A binder for this site has to solve a problem of mixed chemistry. The target, a probable Fe(2+)-trafficking protein from unclassified Gammaproteobacteria, presents helices and loops on which greasy methionine, leucine and aromatic side chains lie among glutamines and arginines. Covering the first group is rewarding, but burying the second without polar partners is costly.

The target sequence was: MTDKIFCKLLQEELPRLDAPPFPGAKGEEIFRHYSAKAWQQWQDLQTMLINEKHLNMMDKAHRRYLTEQRTQFFAGADVDQAEGYTAPEL

The starting binder was a nanobody (VHH): EVQLVESGGGLVQAGGSLRLSCAASGSIVSALLVGWYRQAPGKQRVVVASITRGDKIEYSNSVKGRFTISRDNAKNTVYLQMNSLKPEDTAVYYCWLLSKSLNEYWGQGTQVTVSS

Structure prediction before any mutation:
Amino acid sequence: MTDKIFCKLLQEELPRLDAPPFPGAKGEEIFRHYSAKAWQQWQDLQTMLINEKHLNMMDKAHRRYLTEQRTQFFAGADVDQAEGYTAPEL
Amino acid sequence: EVQLVESGGGLVQAGGSLRLSCAASGSIVSALLVGWYRQAPGKQRVVVASITRGDKIEYSNSVKGRFTISRDNAKNTVYLQMNSLKPEDTAVYYCWLLSKSLNEYWGQGTQVTVSS
């Protein structure tokens, strides 16, 4: 039996994550309400933002920028554009 | 979740070598950054070496040319080869990982002591 969840971002029944993507209430929220596909779309955007904006992962301000973009992504708001990326539709 | 376990620390004479290992319980291939920090007594923890997912390597100026960071993705392990050791390299060495979820993970540290 395939474990599926109704994904709040993509608005359809899709396979769930195997586990919360990170600890804490926010990671649990993503695990309970979003699909593995939505998480993968965020991971693709994160990689594009790191590369296109030349982010330094040793810099805490750059890491905070990414956590802010992640919050906006799962809220369905407009996120900063990266070359070749299309924001998910709400 | 990632657990990091350092090994390979010990006592060595100046000019000697040690190899530190950091075994990870989670995949290091997907980590955004892995590396080594050290903390000398009474000092702040500072970066020693780091390696990105794309294999970009950076060293602190104090260790460049003497230390080499590497990783073995099949063994899920990060190494620090420390050559030409000096008394000022005496510190607790910590393995550090930044996950793709932007979480930091630290090992418990391994003591390196360099005697003159």
């Amino acid at each position: 039996m395939t474990d599926k969840i109704f994904c709040k971002l993509l608005q359809e029944e899709l396979p769930r994550l195997d586990a919360p993507p990170f600890p804490g209430a926010k990671g649990e929220e993503i695990f309970r309400h979003y699909s593995a596909k939505a998480w993968q779309q965020w991971q693709d955007l994160q990689t594009m933002l790191i590369n296109e904006k030349h982010l330094n992962m040793m810099d805490k301000a750059h890491r905070r920028y990414l956590t802010e973009q992640r919050t906006q992504f799962f809220a369905g708001a407009d996120v900063d554009q990266a070359e070749g990326y299309t924001a998910p539709e709400l | 979740e990632v657990q990091l376990v350092e090994s390979g620390g010990g006592l060595v004479q100046a000019g000697g070598s040690l190899r530190l290992s950091c075994a990870a319980s989670g995949s290091i291939v997907s980590a955004l950054l892995v590396g080594w920090y050290r903390q000398a007594p009474g000092k702040q923890r500072v970066v020693v070496a780091s390696i990105t997912r794309g294999d970009k390597i950076e060293y602190s100026n104090s260790v460049k040319g003497r230390f080499t960071i590497s990783r073995d993705n099949a063994k899920n392990t990060v190494y620090l080869q420390m050559n030409s050791l000096k008394p000022e390299d005496t510190a607790v060495y910590y393995c550090w990982l930044l996950s793709k979820s932007l979480n930091e993970y630290w090992g418990q540290g391994t003591q390196v002591t360099v005697s003159s």

Residues are numbered sequentially along each chain, without an antibody scheme. All structures and binding outcomes here were computed, and none was measured.

In the starting model, the binder's CDR1 residues Leu32 and Leu33 lay against the target's Met57, while its framework residues Tyr37 and Val47 met the target's Met58. CDR3 reached from there across the helices to the target loop bearing Phe22. This nanobody was the first lead, and each design was built on the current lead and compared with it.

The first design combined L32I and E104K, and its predicted binding was judged far worse. The binder's Leu32 had rested on the target's Ile50 and Met57, and its Glu104 had formed a salt bridge with the target's Arg63. The variant yielded no reliable complex. Lysine would face arginine with a like charge, a plausible cause, although isoleucine's different branching may also have mattered.

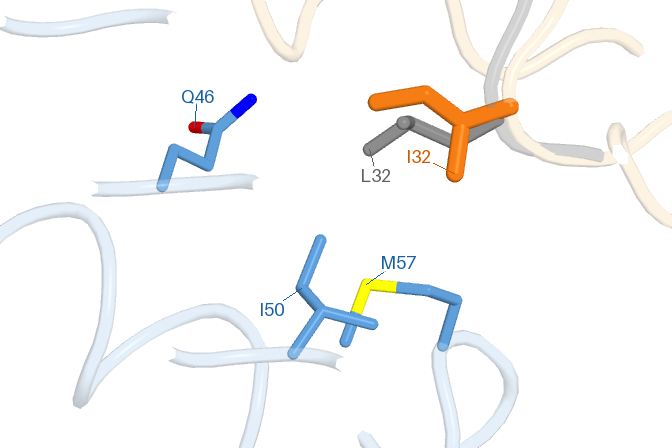
L32I laid onto the earlier pose near target Gln46, Ile50 and Met57, with the old side chain gray, the new one orange and target residues blue. Only one of the repeated predictions is pictured each time, with dashes for its possible hydrogen bonds; the text goes by what most predictions agree on, which may be fewer bonds.

After L32V, L98V, S101N and E104Q, the binder was predicted to bind far more loosely. In CDR3, Leu98 had touched the target's Met57 and Arg63, while Ser101 had lain against its Phe22 and hydrogen-bonded to its Pro21 backbone and Arg70. Two leucines were shortened, a serine enlarged and a charge removed. With no dependable pose, their effects could not be separated.

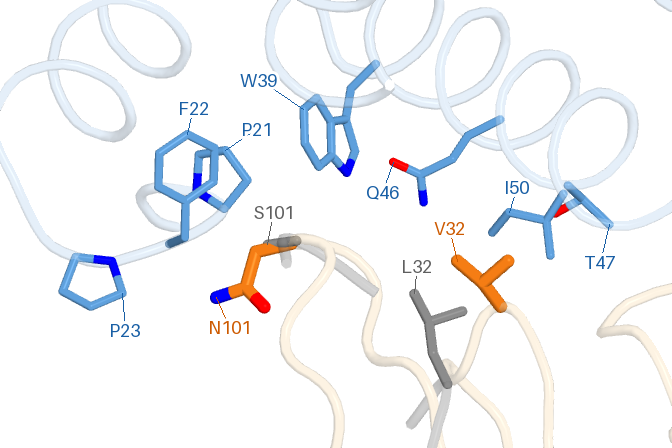
S101N and L32V, with target residues including Pro21, Phe22 and Ile50.

Computationally, the binder carrying W96Q and N103D bound very unfavorably compared with the current lead. In CDR3, Trp96 had covered the target's Met58, and Asn103 had only grazed its Phe22 and Pro23. No convincing complex emerged. Losing an aromatic surface or placing a charge beside nonpolar residues could each have been responsible.

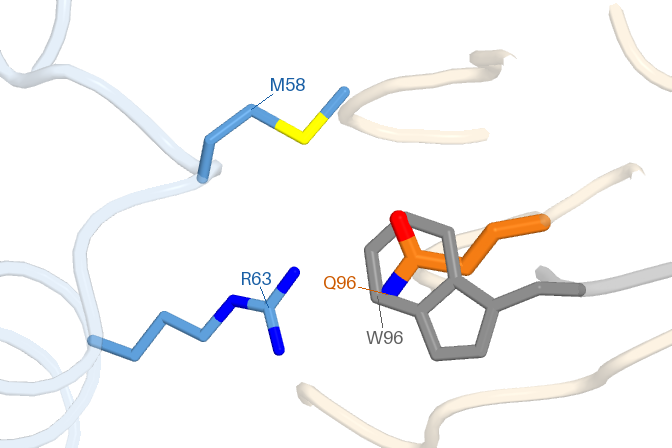
W96Q beside target Met58 and Arg63.

The L33T design was judged about equivalent in predicted binding and was not kept. Leucine had reached both target methionines, whereas the shorter threonine touched only Met57. Meanwhile, the binder's Ser50 met Met58 and its Ser101 met the target's Trp39, perhaps offsetting the loss.

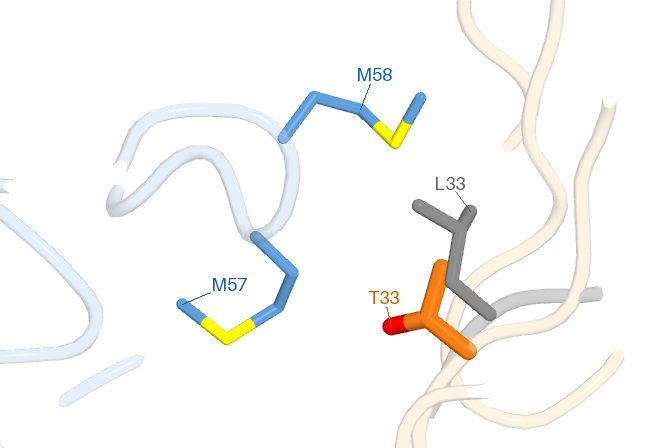
L33T beside target Met57 and Met58.

With L33H and L98W, the binder was expected to bind far more loosely. Both leucines had bordered the target's Met57, and their replacements gave no trustworthy pose. Two rigid rings may have crowded this patch, but neither was tested alone.

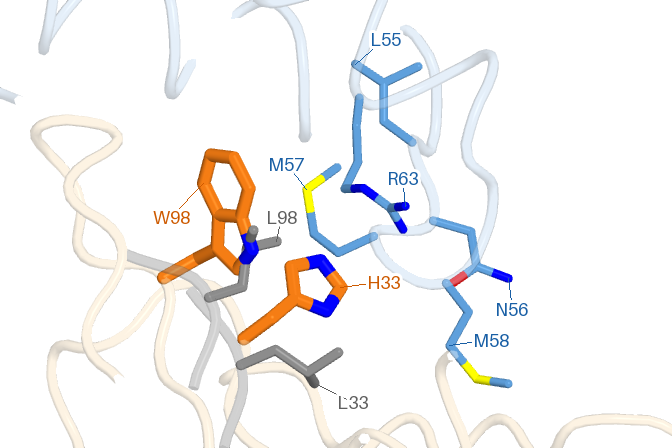
L33H and L98W near target Met57, Met58 and Arg63.

The design carrying only E104Q compared very unfavorably with the current lead in the calculations. Glutamine keeps nearly the shape of glutamate but cannot form its salt bridge with the target's Arg63. The model no longer settled on a clear complex, suggesting that the negative charge itself mattered.

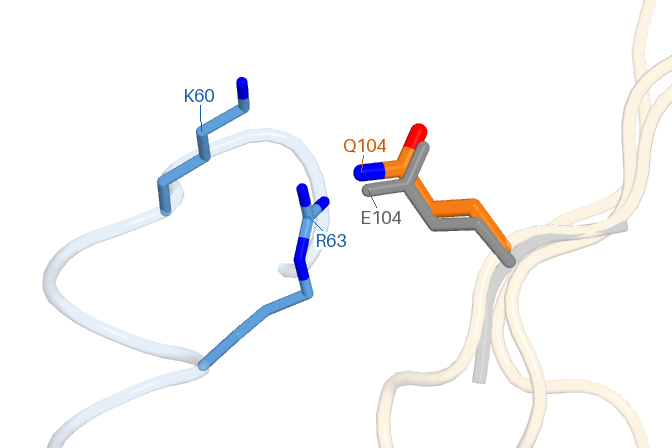
E104Q laid onto the earlier pose near target Lys60 and Arg63.

Predicted binding for E104L with Y105M was judged far worse, and the pose was unresolved. The binder's Tyr105 had merely brushed the target's Pro23, while leucine at 104 left the target's Arg63 without its acidic partner. The lost charge was the likelier explanation, given the E104Q result.

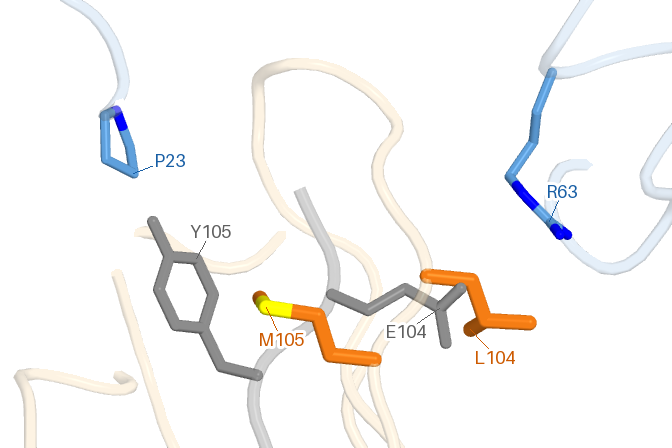
E104L and Y105M with target Pro23 and Arg63.

After W96F, L98F, K100R and N103V, the binder was predicted to bind far more tightly, and this design became the current lead. Its Phe96 lay against the target's Arg63, where tryptophan had touched Met58, and its Phe98 kept leucine's contacts with Met57 and Arg63. The binder's Lys100 had rested on the target's Gln43 and made a backbone hydrogen bond to Gln46. Arginine retained that bond and added backbone and side-chain bonds to Gln43.

The binder's Val103 also settled against the target's Phe22, a natural nonpolar pairing. Elsewhere, its Ser50 and Glu58 reached the target's Met58, and its Leu102 reached Gln46. This design alone could not show which mutation deserved the credit.

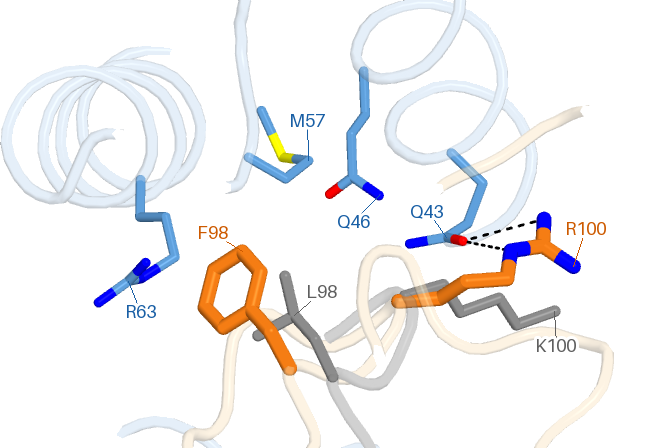
K100R and L98F with target Gln43, Gln46, Met57 and Arg63.

Computationally, the binder carrying S50W, S101A, L102P and Y105F bound far less favorably than the new lead, and it had no credible pose. Tryptophan added bulk in CDR2 beside the target's Met58, alanine removed the hydroxyl near its Pro21, and phenylalanine altered a marginal contact with its Pro23. Proline constrained CDR3 where leucine had lain across the target's Gln46, Leu66, Thr67 and Arg70. Several of these changes could have done harm.

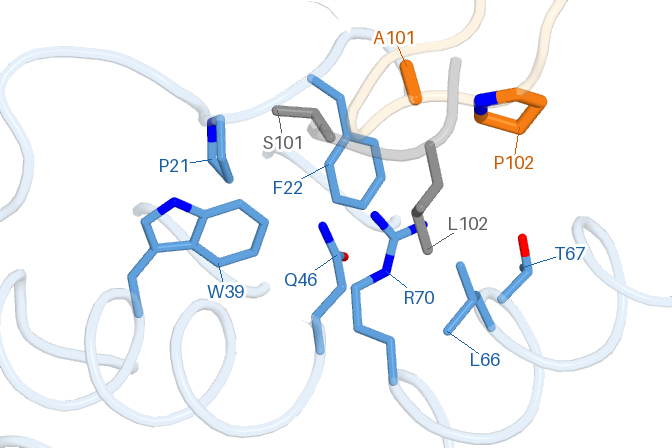
L102P and S101A laid onto the earlier pose near target Pro21, Phe22, Leu66 and Arg70.

The S50Q and S101L design was judged far worse in predicted binding. The binder's Gln50 still touched the target's Met58. Its Leu101 met the target's Phe22 and Trp39 and kept the backbone bond to Arg70, but could not replace serine's hydrogen bond to Pro21. The binder's Thr52 gained a contact, while Val47, Phe96 and Arg100 lost some, suggesting that the larger side chains had shifted the fit.

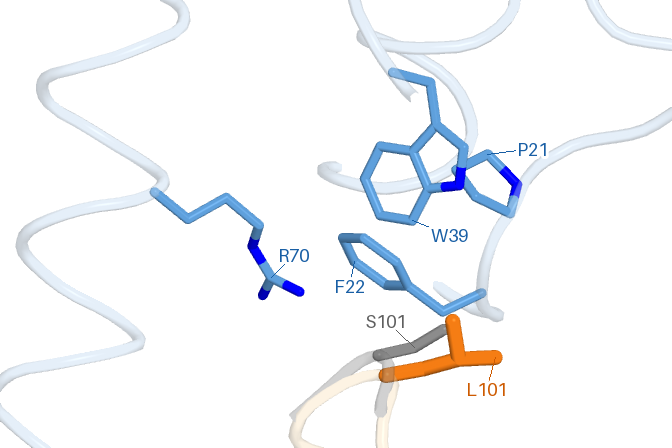
S101L among target Pro21, Phe22, Trp39 and Arg70.

After F96W, which restored the original tryptophan, the binder was expected to bind more loosely. The ring touched the target's Met58 instead of Arg63, and the binder's Ser50 and Glu58 lost contact with that methionine. This single reversal supported a real contribution from Phe96, perhaps because its smaller ring let neighboring residues approach.

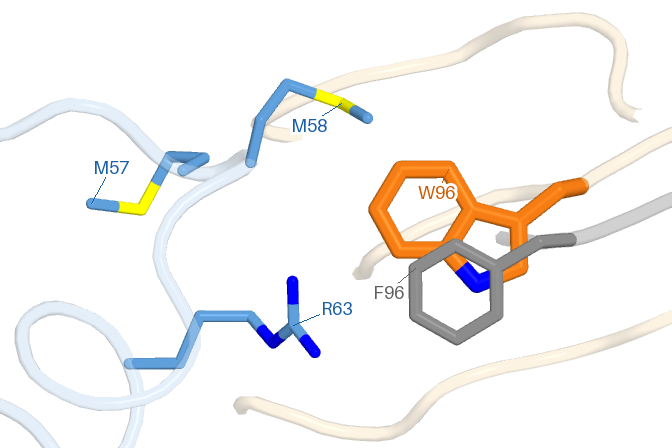
F96W beside target Met57, Met58 and Arg63.

In the calculations, the R53V design bound comparably to the current lead and was not adopted. Neither side chain at this CDR2 position held a lasting contact with the target. A hydrogen bond appeared between the binder's Arg100 and the target's Thr47, without evident benefit.

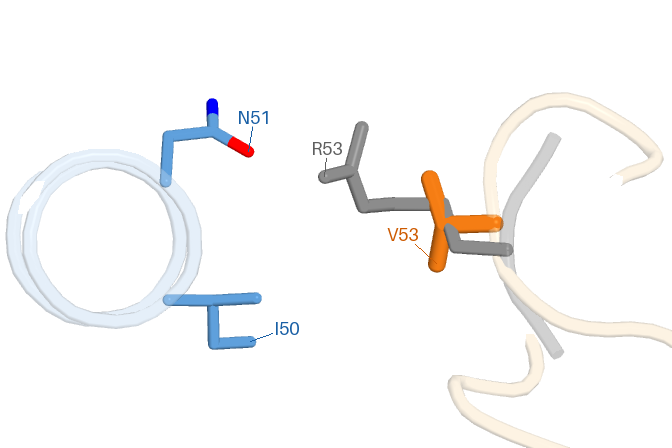
R53V near target Ile50 and Asn51.

The predicted binding of R100Y was judged worse. Tyrosine lay against the target's Gln43 and kept the backbone bond to Gln46, but arginine's hydrogen bonds to Gln43 were gone. A flexible, positively charged side chain may have suited this polar stretch of helix better than a stiff ring.

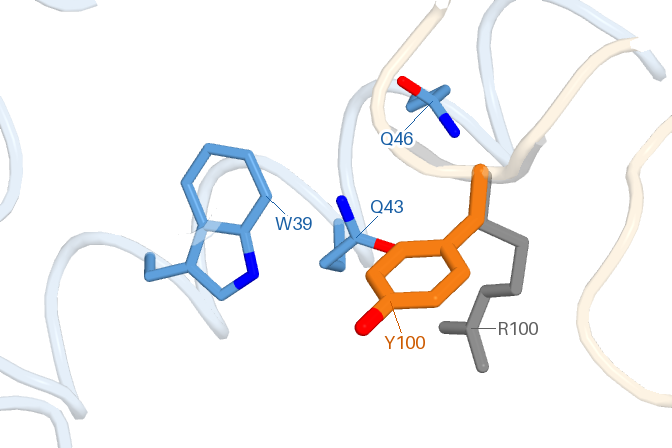
R100Y beside target Trp39, Gln43 and Gln46.

After L32A, the binder was predicted to bind much more loosely, and no reliable pose remained. Alanine's methyl group could hardly span the target's Ile50 and Met57 as leucine had. This isolated mutation pointed to the binder's Leu32 as a hydrophobic anchor.

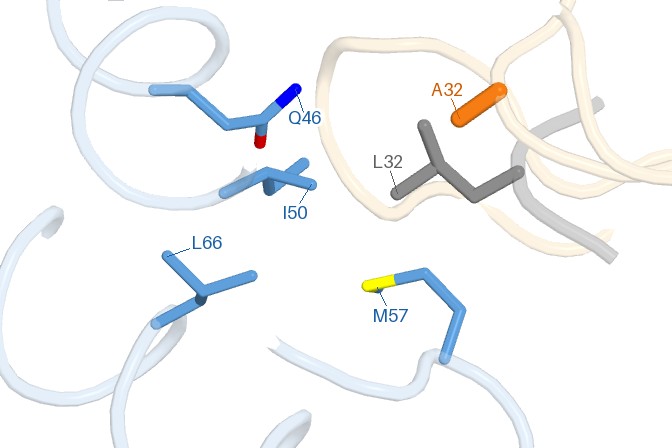
L32A near target Gln46, Ile50, Met57 and Leu66.

Computationally, the binder carrying S50I and L102S bound very unfavorably compared with the current lead. Its Ile50 kept contact with the target's Met58. Its Ser102 traded leucine's packing for hydrogen bonds to the target's Gln46, Thr67 and Arg70, leaving Leu66 untouched. The binder's Glu1 and Ser101 also gained contacts. New hydrogen bonds must compete with water and may not have repaid the lost nonpolar cover, although bulk at binder position 50 could share the blame.

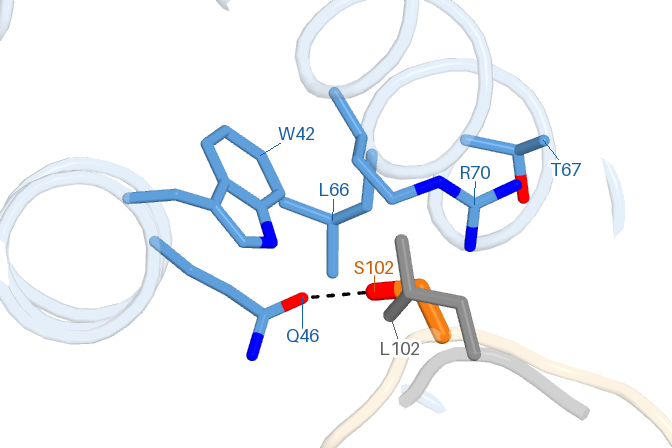
L102S among target Gln46, Leu66, Thr67 and Arg70.

The L33V design was judged better in predicted binding and became the current lead. Like leucine, valine touched the target's Met57 and Met58. The binder's Tyr37 and Phe96 now lay against Met58, and Tyr37 hydrogen-bonded to its backbone, while the binder's Glu58 and Val103 lost contacts. A compact side chain may have let the methionine sit deeper. The similarly sized but polar threonine had brought no gain, albeit in a different background.

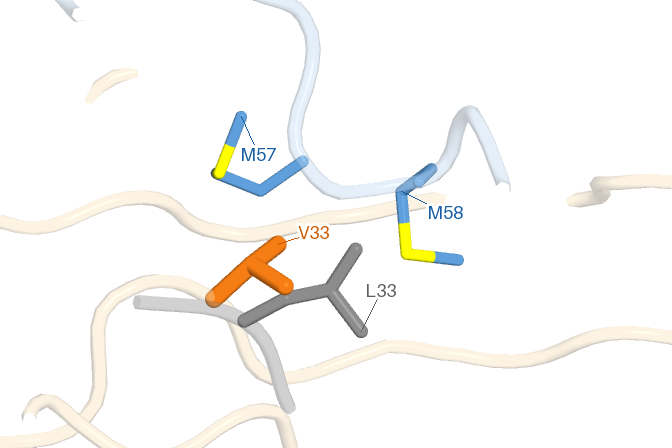
L33V beside target Met57 and Met58.

After F98L and R100K, both returns to starting residues, the binder was predicted to bind more tightly and took over as the current lead. Its Leu98 kept the contacts with the target's Met57 and Arg63. Its Lys100 kept the backbone bonds to Gln43 and Gln46 but lacked arginine's side-chain bond, and its Leu102 lost contact with the target's Arg70. These contacts did not explain the gain, but the result showed that Phe98 and Arg100 were dispensable as a pair.

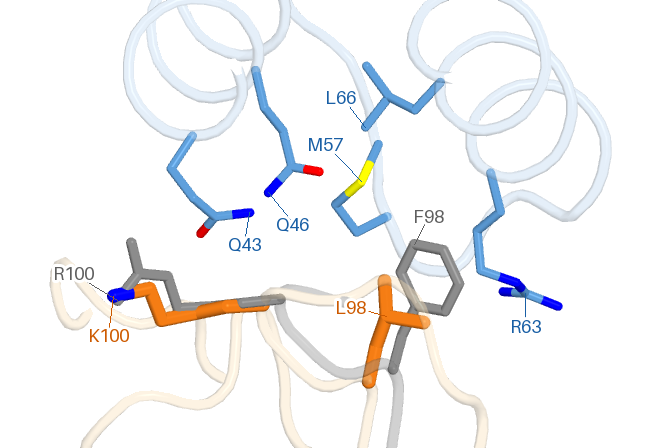
R100K and F98L with target Gln43, Gln46, Met57 and Arg63.

In the calculations, the binder carrying R53N bound comparably to the current lead, which was retained. Arginine had only skimmed the target's Thr47, and asparagine found no stable partner. The binder's Leu32 lost its contact with the target's Met57 without evident cost, and position 53 again looked peripheral.

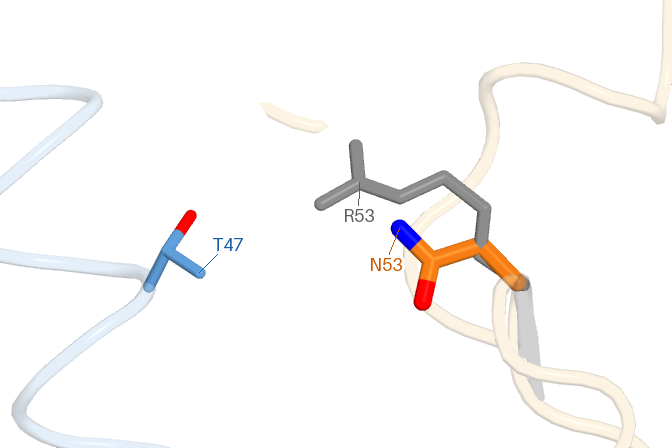
R53N near target Thr47.

The best design overall was the lead produced by F98L and R100K. It differed from the start by L33V, W96F and N103V, had a confidently modelled interface, and was predicted to bind far better.

Its sequence was: EVQLVESGGGLVQAGGSLRLSCAASGSIVSALVVGWYRQAPGKQRVVVASITRGDKIEYSNSVKGRFTISRDNAKNTVYLQMNSLKPEDTAVYYCFLLSKSLVEYWGQGTQVTVSS

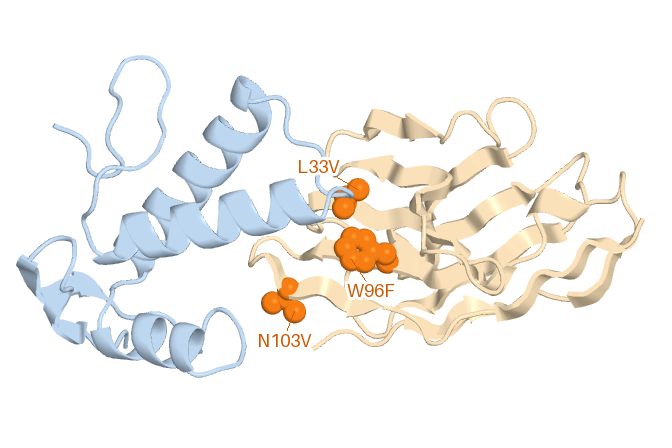
The final complex, with the target pale blue, the binder pale orange and side chains that differ from the start as orange spheres.

For this target, the predictions favored closely fitted nonpolar cover over its Ile50, Met57 and Met58. On the binder, that meant leucine at 32 and 98, compact valine at 33 and phenylalanine rather than tryptophan at 96, supported by Tyr37, Val47 and a small Ser50. The target's Arg63 called for a negative partner, supplied by the binder's Glu104.

Along the rest of CDR3, the predictions favored lysine or arginine at 100 with backbone bonds to the target's Gln43 and Gln46, serine at 101 bonding to the target's Pro21, and leucine at 102 covering the target's Leu66. Valine at 103 was carried along but never tested alone, and position 53 tolerated change. The clearest things to avoid were removing the charge at 104, cutting Leu32 back to alanine and placing tyrosine at 100. Enlarging Ser50, or replacing Ser101 or Leu102, also looked unfavorable, though only in combinations.